# Interface substitutions in a minibinder against a DUF7079 domain-containing protein

Target, a DUF7079 domain-containing protein from Erythrobacteraceae: MLTEAEIDARLPVWTALSDLFLDTELSDAAYRQIASVLRGSGFTPDELRGILEQEVAPAFAANLFSPAGDWAGWTPDSVREVVTASLDRGALCSLSARISRRLLRDHLRTEWLRISPLLEQASGAEPRS

Starting minibinder, 90 residues: GGEEEEEEEEERRRRRRRIQEKVDEIMVLIALIDLNPDDDELVAELIRRIKETLKEIKEIQRGGGYTRYIKIVERYVREVEEEERRRRRR

Folding the sequences together gives this model.
Amino acid sequence: MLTEAEIDARLPVWTALSDLFLDTELSDAAYRQIASVLRGSGFTPDELRGILEQEVAPAFAANLFSPAGDWAGWTPDSVREVVTASLDRGALCSLSARISRRLLRDHLRTEWLRISPLLEQASGAEPRS
Amino acid sequence: GGEEEEEEEEERRRRRRRIQEKVDEIMVLIALIDLNPDDDELVAELIRRIKETLKEIKEIQRGGGYTRYIKIVERYVREVEEEERRRRRR
């Protein structure tokens, strides 16, 4: 169970990462914007990957595989409700979530490859060029 | 006018429903692969069926929707085929 302080710290991260589950392709600018939020979060890249895989993905996976999925994005209030409810249920998923696990793993790997270099490029000094 | 718009809307709903049925089929095929990862003959057959069903989705779809799903499934198929090739070379 996460405390309210832990939830508050995660909420910007959850909100940014939820965009990875919209039924639309994200622009390069969208990935840079997500990475900007993640860089300012205070979490390490390893922690951010864990949050994506263990907290965000279980809450939003169904949207990725449904034609009725959300295309406009989620407000922070909605994200808070969806993710905390998912964590409270233990996300023991229905058969559909088990079925989607392999596709989800491949999706998360692909998306993380788009984001992780952006976290490292901006972590310190800019190159002189 | 309005009758043509209602017929067009109904046709879109039928296409979405048919596509969803095929998506559900692909998800079942993937689950069968996950449950039987070492049965090379079965996995190869299930992959062929996924590819056929994906072609059907592409033929039905108009103007988008499911684009991200299609790309994700195509990547999955490539990765399973690569794994099968590695196993056969051992």

The site on the target comprised an acidic loop (Leu22 to Glu25), a largely hydrophobic patch (Leu64 to Ala68), and a stretch running from Ala97 into a helix bearing Arg102, Leu103, Asp106 and His107. The binder faced it with helices 1 and 3 and the loop preceding helix 3. All structures and changes in binding described here were computed, and none was measured in a laboratory.

Each variant was made from and compared with the reference, meaning the best design up to that point. Substitutions were carried forward only when a variant became the reference.

## The hydrophobic centre and its polar borders

The first variant combined M27F and E79D. Binder Met27 had rested against target Phe65, Ile99, Ser100 and Leu103, while Glu79 lay near the like-charged target Asp106. Predicted affinity was essentially unchanged. Phe27 kept the contact with target Ile99 but otherwise met Ala61, Ala62 and Ser96, and Asp79 made no lasting contact. One set of packing interactions had apparently been traded for another of similar worth.

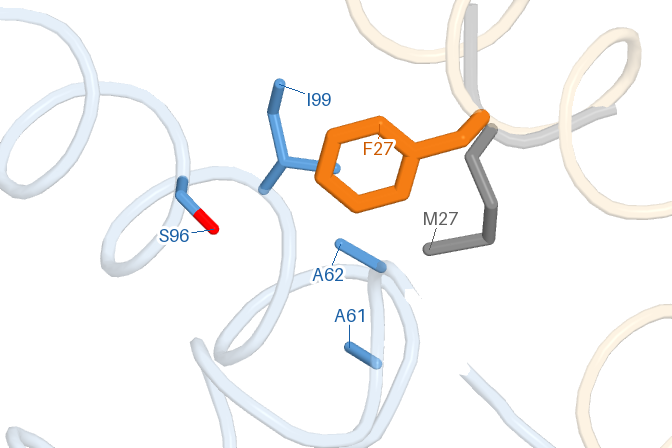
M27F near target Ala61, Ala62, Ser96 and Ile99, with the old side chain in gray, the new one in orange and target residues in blue. Dashes in these pictures mark polar contacts in a single prediction; only those that persist from model to model count as bonds in the text.

A31P and R68Y changed a helix 1 alanine that grazed target Ile99 and a helix 3 arginine that hydrogen-bonded to the backbone of target Leu20, Leu22 and Thr24 and paired with Glu111. Predicted affinity fell, and the complex could not be modelled reliably. Proline may have distorted the helix here, or a bulky ring may have fitted poorly against the target loop.

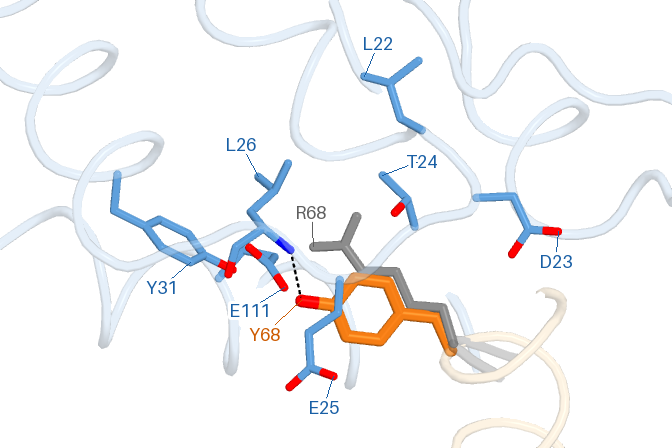
R68Y beside target Leu22 to Leu26, Tyr31 and Glu111.

I72R and E79R placed two arginines on helix 3, where Ile72 had nestled among target Leu64, Leu103 and His107 and Glu79 had faced Asp106. The result was a fall in predicted affinity, with no dependable binding geometry. Burying a charge among leucines plausibly cost more than any attraction to Asp106 could repay.

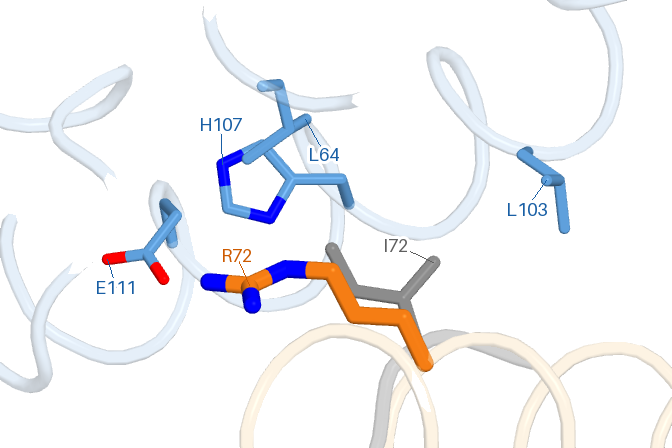
I72R with target Leu64, Leu103, His107 and Glu111.

The same isoleucine was shortened by I72V, together with Y76R, which replaced a tyrosine lying against target Arg102 and Leu103. Predicted affinity fell, and the binder's placement became uncertain. Exchanging an aromatic surface for a positive charge beside Arg102 was a likely cause, although the two substitutions were not separated.

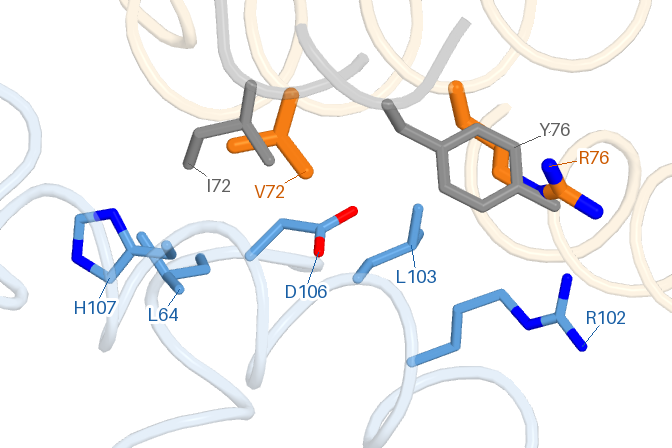
I72V and Y76R with target Leu64, Arg102, Leu103, Asp106 and His107.

R68H alone replaced the arginine that engaged the target's loop backbone and Glu111. With histidine there, predicted affinity fell and no reliable pose emerged. Its rigid ring may have been unable to aim a hydrogen bond at the same backbone groups.

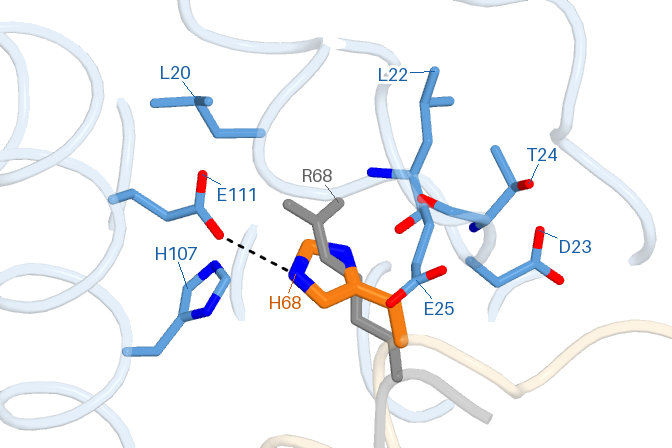
R68H near target Leu20, Leu22 to Glu25, His107 and Glu111.

## Helix 3 and the target's acidic residues

Y66G removed a binder loop side chain that leaned on target Pro67, and E79D shortened the acid near target Asp106. Predicted affinity held about level. Gly66 formed a main-chain hydrogen bond with target Asp23, and binder Arg16 and Ile19 reached target Ala68 and Pro67, respectively. These gains may have been offset by the missing ring and by binder Arg68 losing its bonds to Leu22 and Glu111.

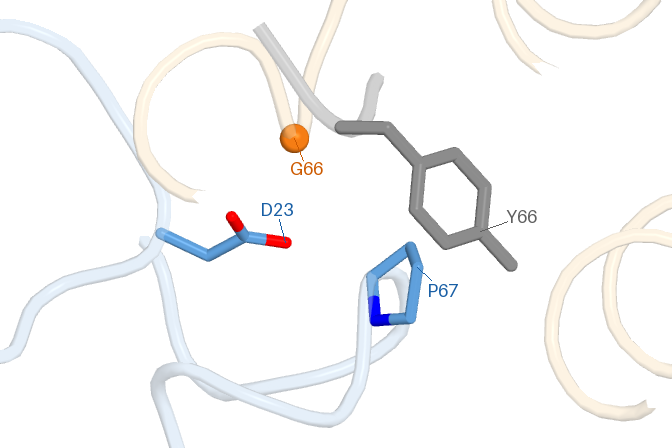
Y66G with target Asp23 and Pro67.

E79G deleted the acidic side chain facing target Asp106 altogether. This made little difference to predicted affinity. Gly79 had no persistent contact, and target Arg102 exchanged its salt bridge with binder Glu83 for one with Asp34. The neighbouring like charges therefore seemed to impose little penalty.

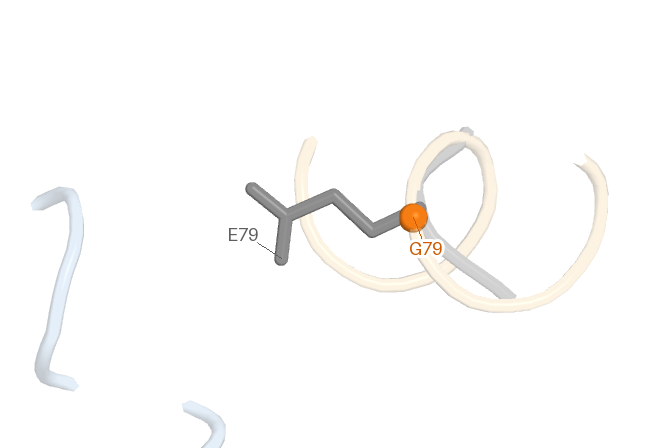
E79G on the binder, with no target residue near enough to be drawn.

T67Y replaced a threonine at the start of helix 3 that had no stable contact with the target. Predicted affinity rose sharply, and this variant became the reference. Tyr67 lay across target Thr24 and Glu25, hydrogen-bonded to Glu25, and bonded through its backbone to Asp23, although binder Lys71 lost its salt bridge to Glu25. Tyrosine probably suited this exposed loop because it offered both a broad packing surface and a polar tip.

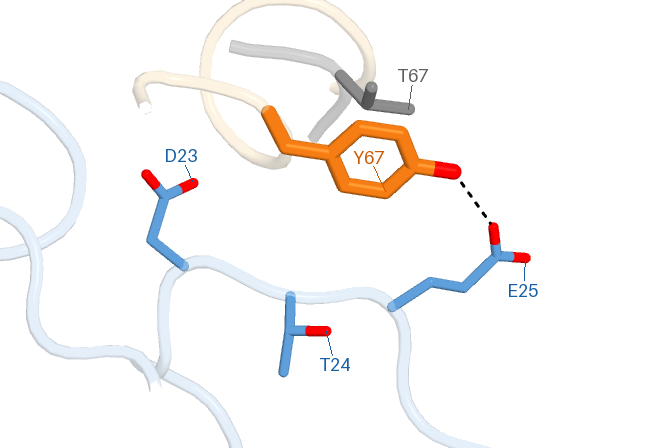
T67Y beside target Asp23, Thr24 and Glu25.

R68D was paired with R75Y. In the new reference, binder Arg68 hydrogen-bonded to target Leu22, Asp23 and Thr24, touched Leu64 and paired with Glu111, whereas Arg75 only brushed target Thr110. A steep fall in predicted affinity followed, leaving no trustworthy pose. Aspartate cannot donate side-chain hydrogen bonds to backbone carbonyls and was probably repelled by the nearby acids, though Tyr75 may also have contributed.

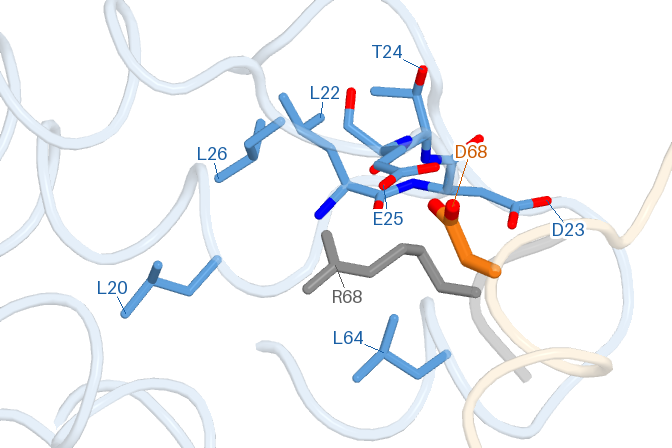
R68D with target Leu20, Leu22 to Leu26 and Leu64.

## The Arg98 to His107 stretch and its surroundings

D34A removed a helix 1 salt bridge to target Arg102, while Y67R replaced the tyrosine covering target Thr24 and Glu25. Predicted affinity fell. The binder shifted, with Ala34 only skimming target Arg98 and Ile99 and Arg67 retaining just the backbone bond to Asp23. Binder Glu79 also switched from target Arg109 to Arg102. Either substitution could have been responsible, but arginine formed no salt bridge with the acidic loop despite its complementary charge.

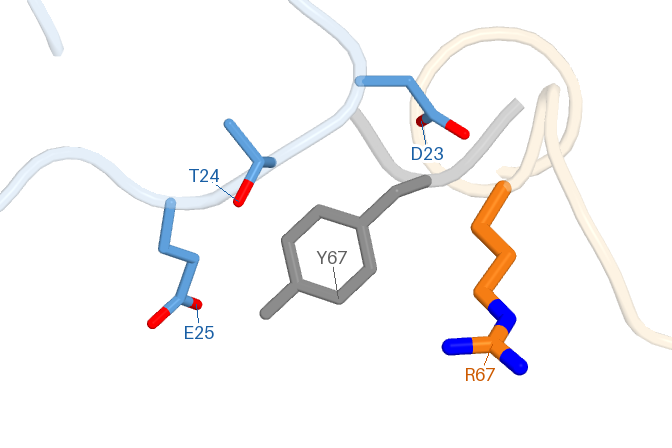
Y67R beside target Asp23, Thr24 and Glu25.

Two helix 1 residues changed in D24S and I30T: Asp24 had paired with target Arg98, and Ile30 had pressed against Arg102 and Leu103. Predicted affinity fell a long way, and the binder could not be positioned with confidence. Loss of the charge pair, a hydroxyl introduced at a nonpolar contact, or both could account for this.

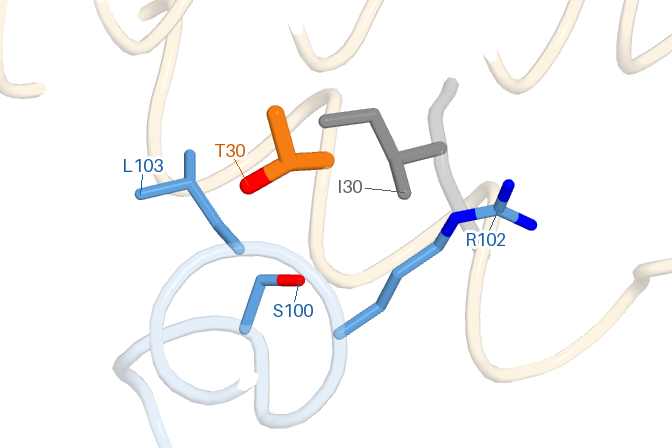
I30T with target Ser100, Arg102 and Leu103.

D34M on its own exchanged the aspartate paired with target Arg102 for a flexible, nonpolar residue. Predicted affinity fell, even though Met34 touched target Arg98, Ile99 and Arg102, and binder Ile30 and Ala31 also settled against Ile99. In this background, the added packing apparently did not make up for the salt bridge.

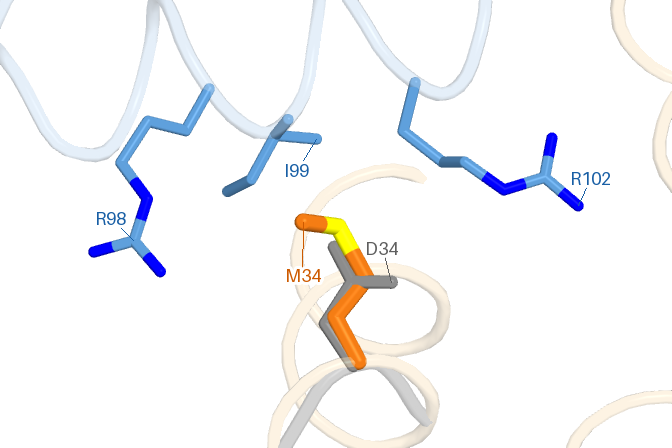
D34M near target Arg98, Ile99 and Arg102.

I72S and R75S put serines in place of the isoleucine against target Leu103 and His107 and the arginine at the edge of Thr110. The fall in predicted affinity was large, and no well-defined complex was obtained. Serine was probably too small and polar for the hydrophobic site around position 72, although its effect was not isolated.

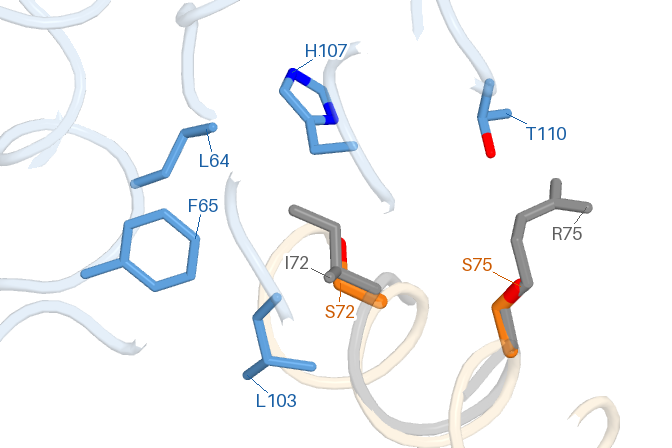
I72S and R75S with target Leu64, Phe65, Leu103, His107 and Thr110.

Q20R was combined with E79D. Binder Gln20 had lightly touched target Phe65, Ser66, Pro67 and Arg98, while Glu79, still near Asp106, formed a salt bridge with target Arg109 in this reference. Predicted affinity fell markedly. Arg20 merely grazed Pro67, Asp79 lacked the bridge, and binder Tyr67 lost its backbone bond to target Asp23. Because E79D had appeared in neutral variants, suspicion rested on placing an arginine near target Arg98, but the lost bridge may also have mattered.

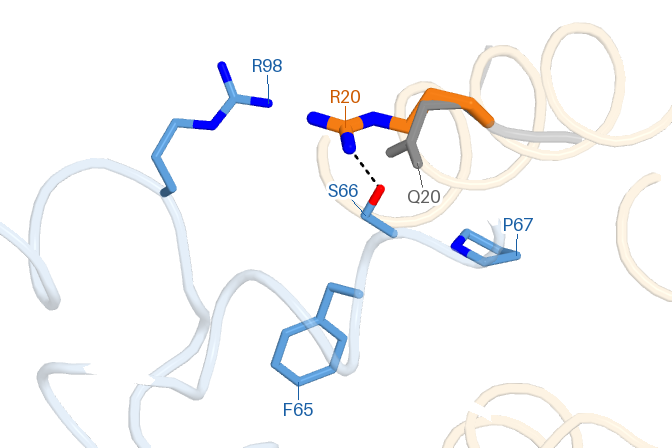
Q20R near target Phe65, Ser66, Pro67 and Arg98.

G1S altered the binder's first residue, which had no lasting target contact, and M27P replaced a methionine that now packed only against target Ser100. Predicted affinity rose, and both substitutions entered the reference. Ser1 remained uninvolved, Pro27 kept the Ser100 contact, and binder Tyr69 gained one with target Leu64. The contacts did not readily explain the gain. Proline usually disrupts helices, but here it may have adjusted how helix 1 sat.

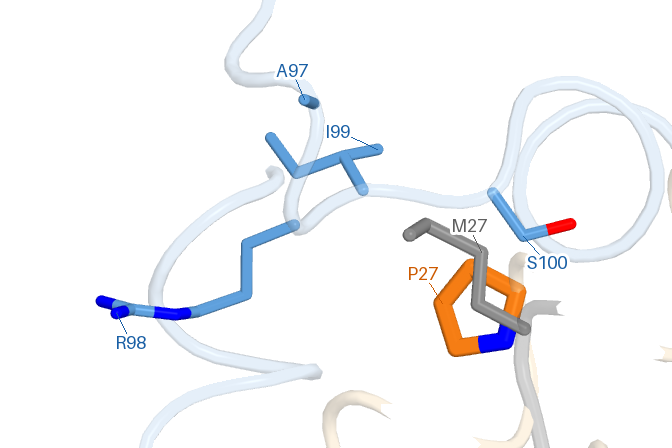
M27P beside target Ala97, Arg98, Ile99 and Ser100.

## The surfaces around Leu64 and Leu103

I30V trimmed the isoleucine against target Arg102 and Leu103. Its partner, R68T, replaced the arginine that bonded to target Asp23 and Thr24, touched Leu64 and His107, and paired with Glu111. The pair brought a rise in predicted affinity and was carried into the reference. Val30 preserved both contacts. Thr68 gave up the salt bridge but hydrogen-bonded to the backbone of Leu22 and Thr24, while retaining the Asp23 and Leu64 contacts. This suggested that position 68 depended more on a well-placed hydrogen-bond donor than on positive charge, though neither substitution could be credited alone.

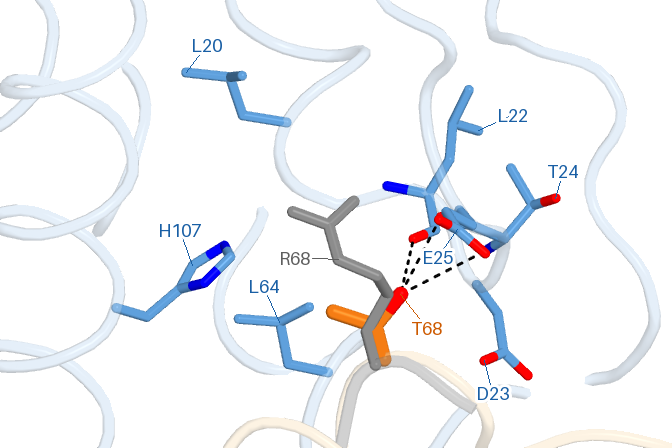
R68T with target Leu20, Leu22 to Glu25, Leu64 and His107.

D34M and I72V together replaced the aspartate bridging to target Arg102 and the isoleucine against Leu103 and His107. Predicted affinity stayed about the same, and the reference was retained. In a shifted pose, Met34 met target Ile99 and Arg102, and Val72 added Leu104 to its contacts. Binder Val23 reached target Phe65, and Val30 and Ala31 reached Ile99, while binder Asp24 parted from Arg98. Broader hydrophobic packing may this time have balanced the lost salt bridges.

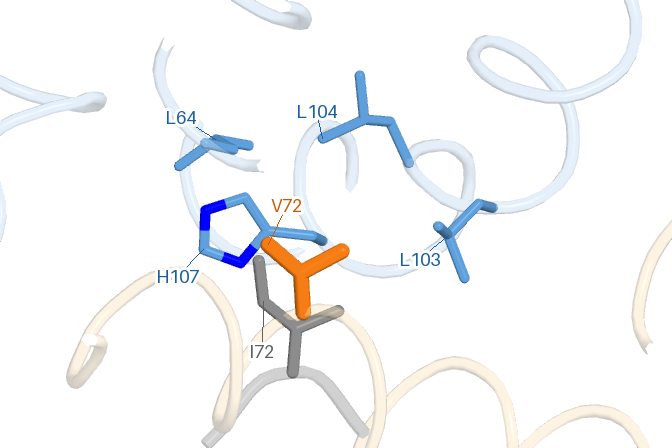
I72V among target Leu64, Leu103, Leu104 and His107.

## The interface as a whole

The best design carried G1S, M27P, I30V, T67Y and R68T. Its predicted affinity was far above that of the starting design, and its interface was modelled with confidence.

Final sequence: SGEEEEEEEEERRRRRRRIQEKVDEIPVLVALIDLNPDDDELVAELIRRIKETLKEIKEIQRGGGYYTYIKIVERYVREVEEEERRRRRR

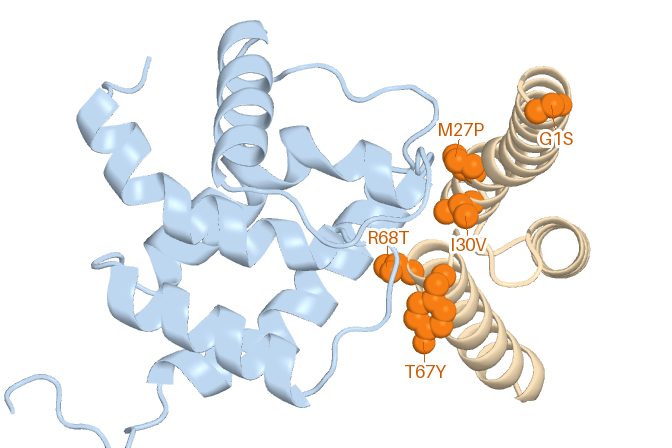
The final complex, with the target in pale blue, the binder in pale orange and side chains differing from the start as orange spheres.

The predictions favored a binder that gripped the target's acidic loop with the start of helix 3. Tyrosine at position 67 gave the clearest gain, and position 68 suited a side chain able to bond to the loop backbone, such as threonine or arginine. At the centre, the favored design covered target Leu64, Phe65 and Leu103 with Tyr69, Tyr76 and branched nonpolar residues at 30 and 72. On helix 1, Asp24 and Asp34 paired with target Arg98 and Arg102, and neutral Gln20 hydrogen-bonded to Ser66 and the Phe65 backbone. Position 27 accepted nonpolar residues of quite different shapes, and the side chain at 79 was dispensable in the starting design.

The predictions disfavored histidine at 68 and, unless other changes compensated, loss of the acid at 34. On the less direct evidence of paired substitutions, they also argued against tyrosine or aspartate at 68, polar or charged residues at 30 and 72, serine at 24, proline at 31, and arginine at 20, 67 or 76.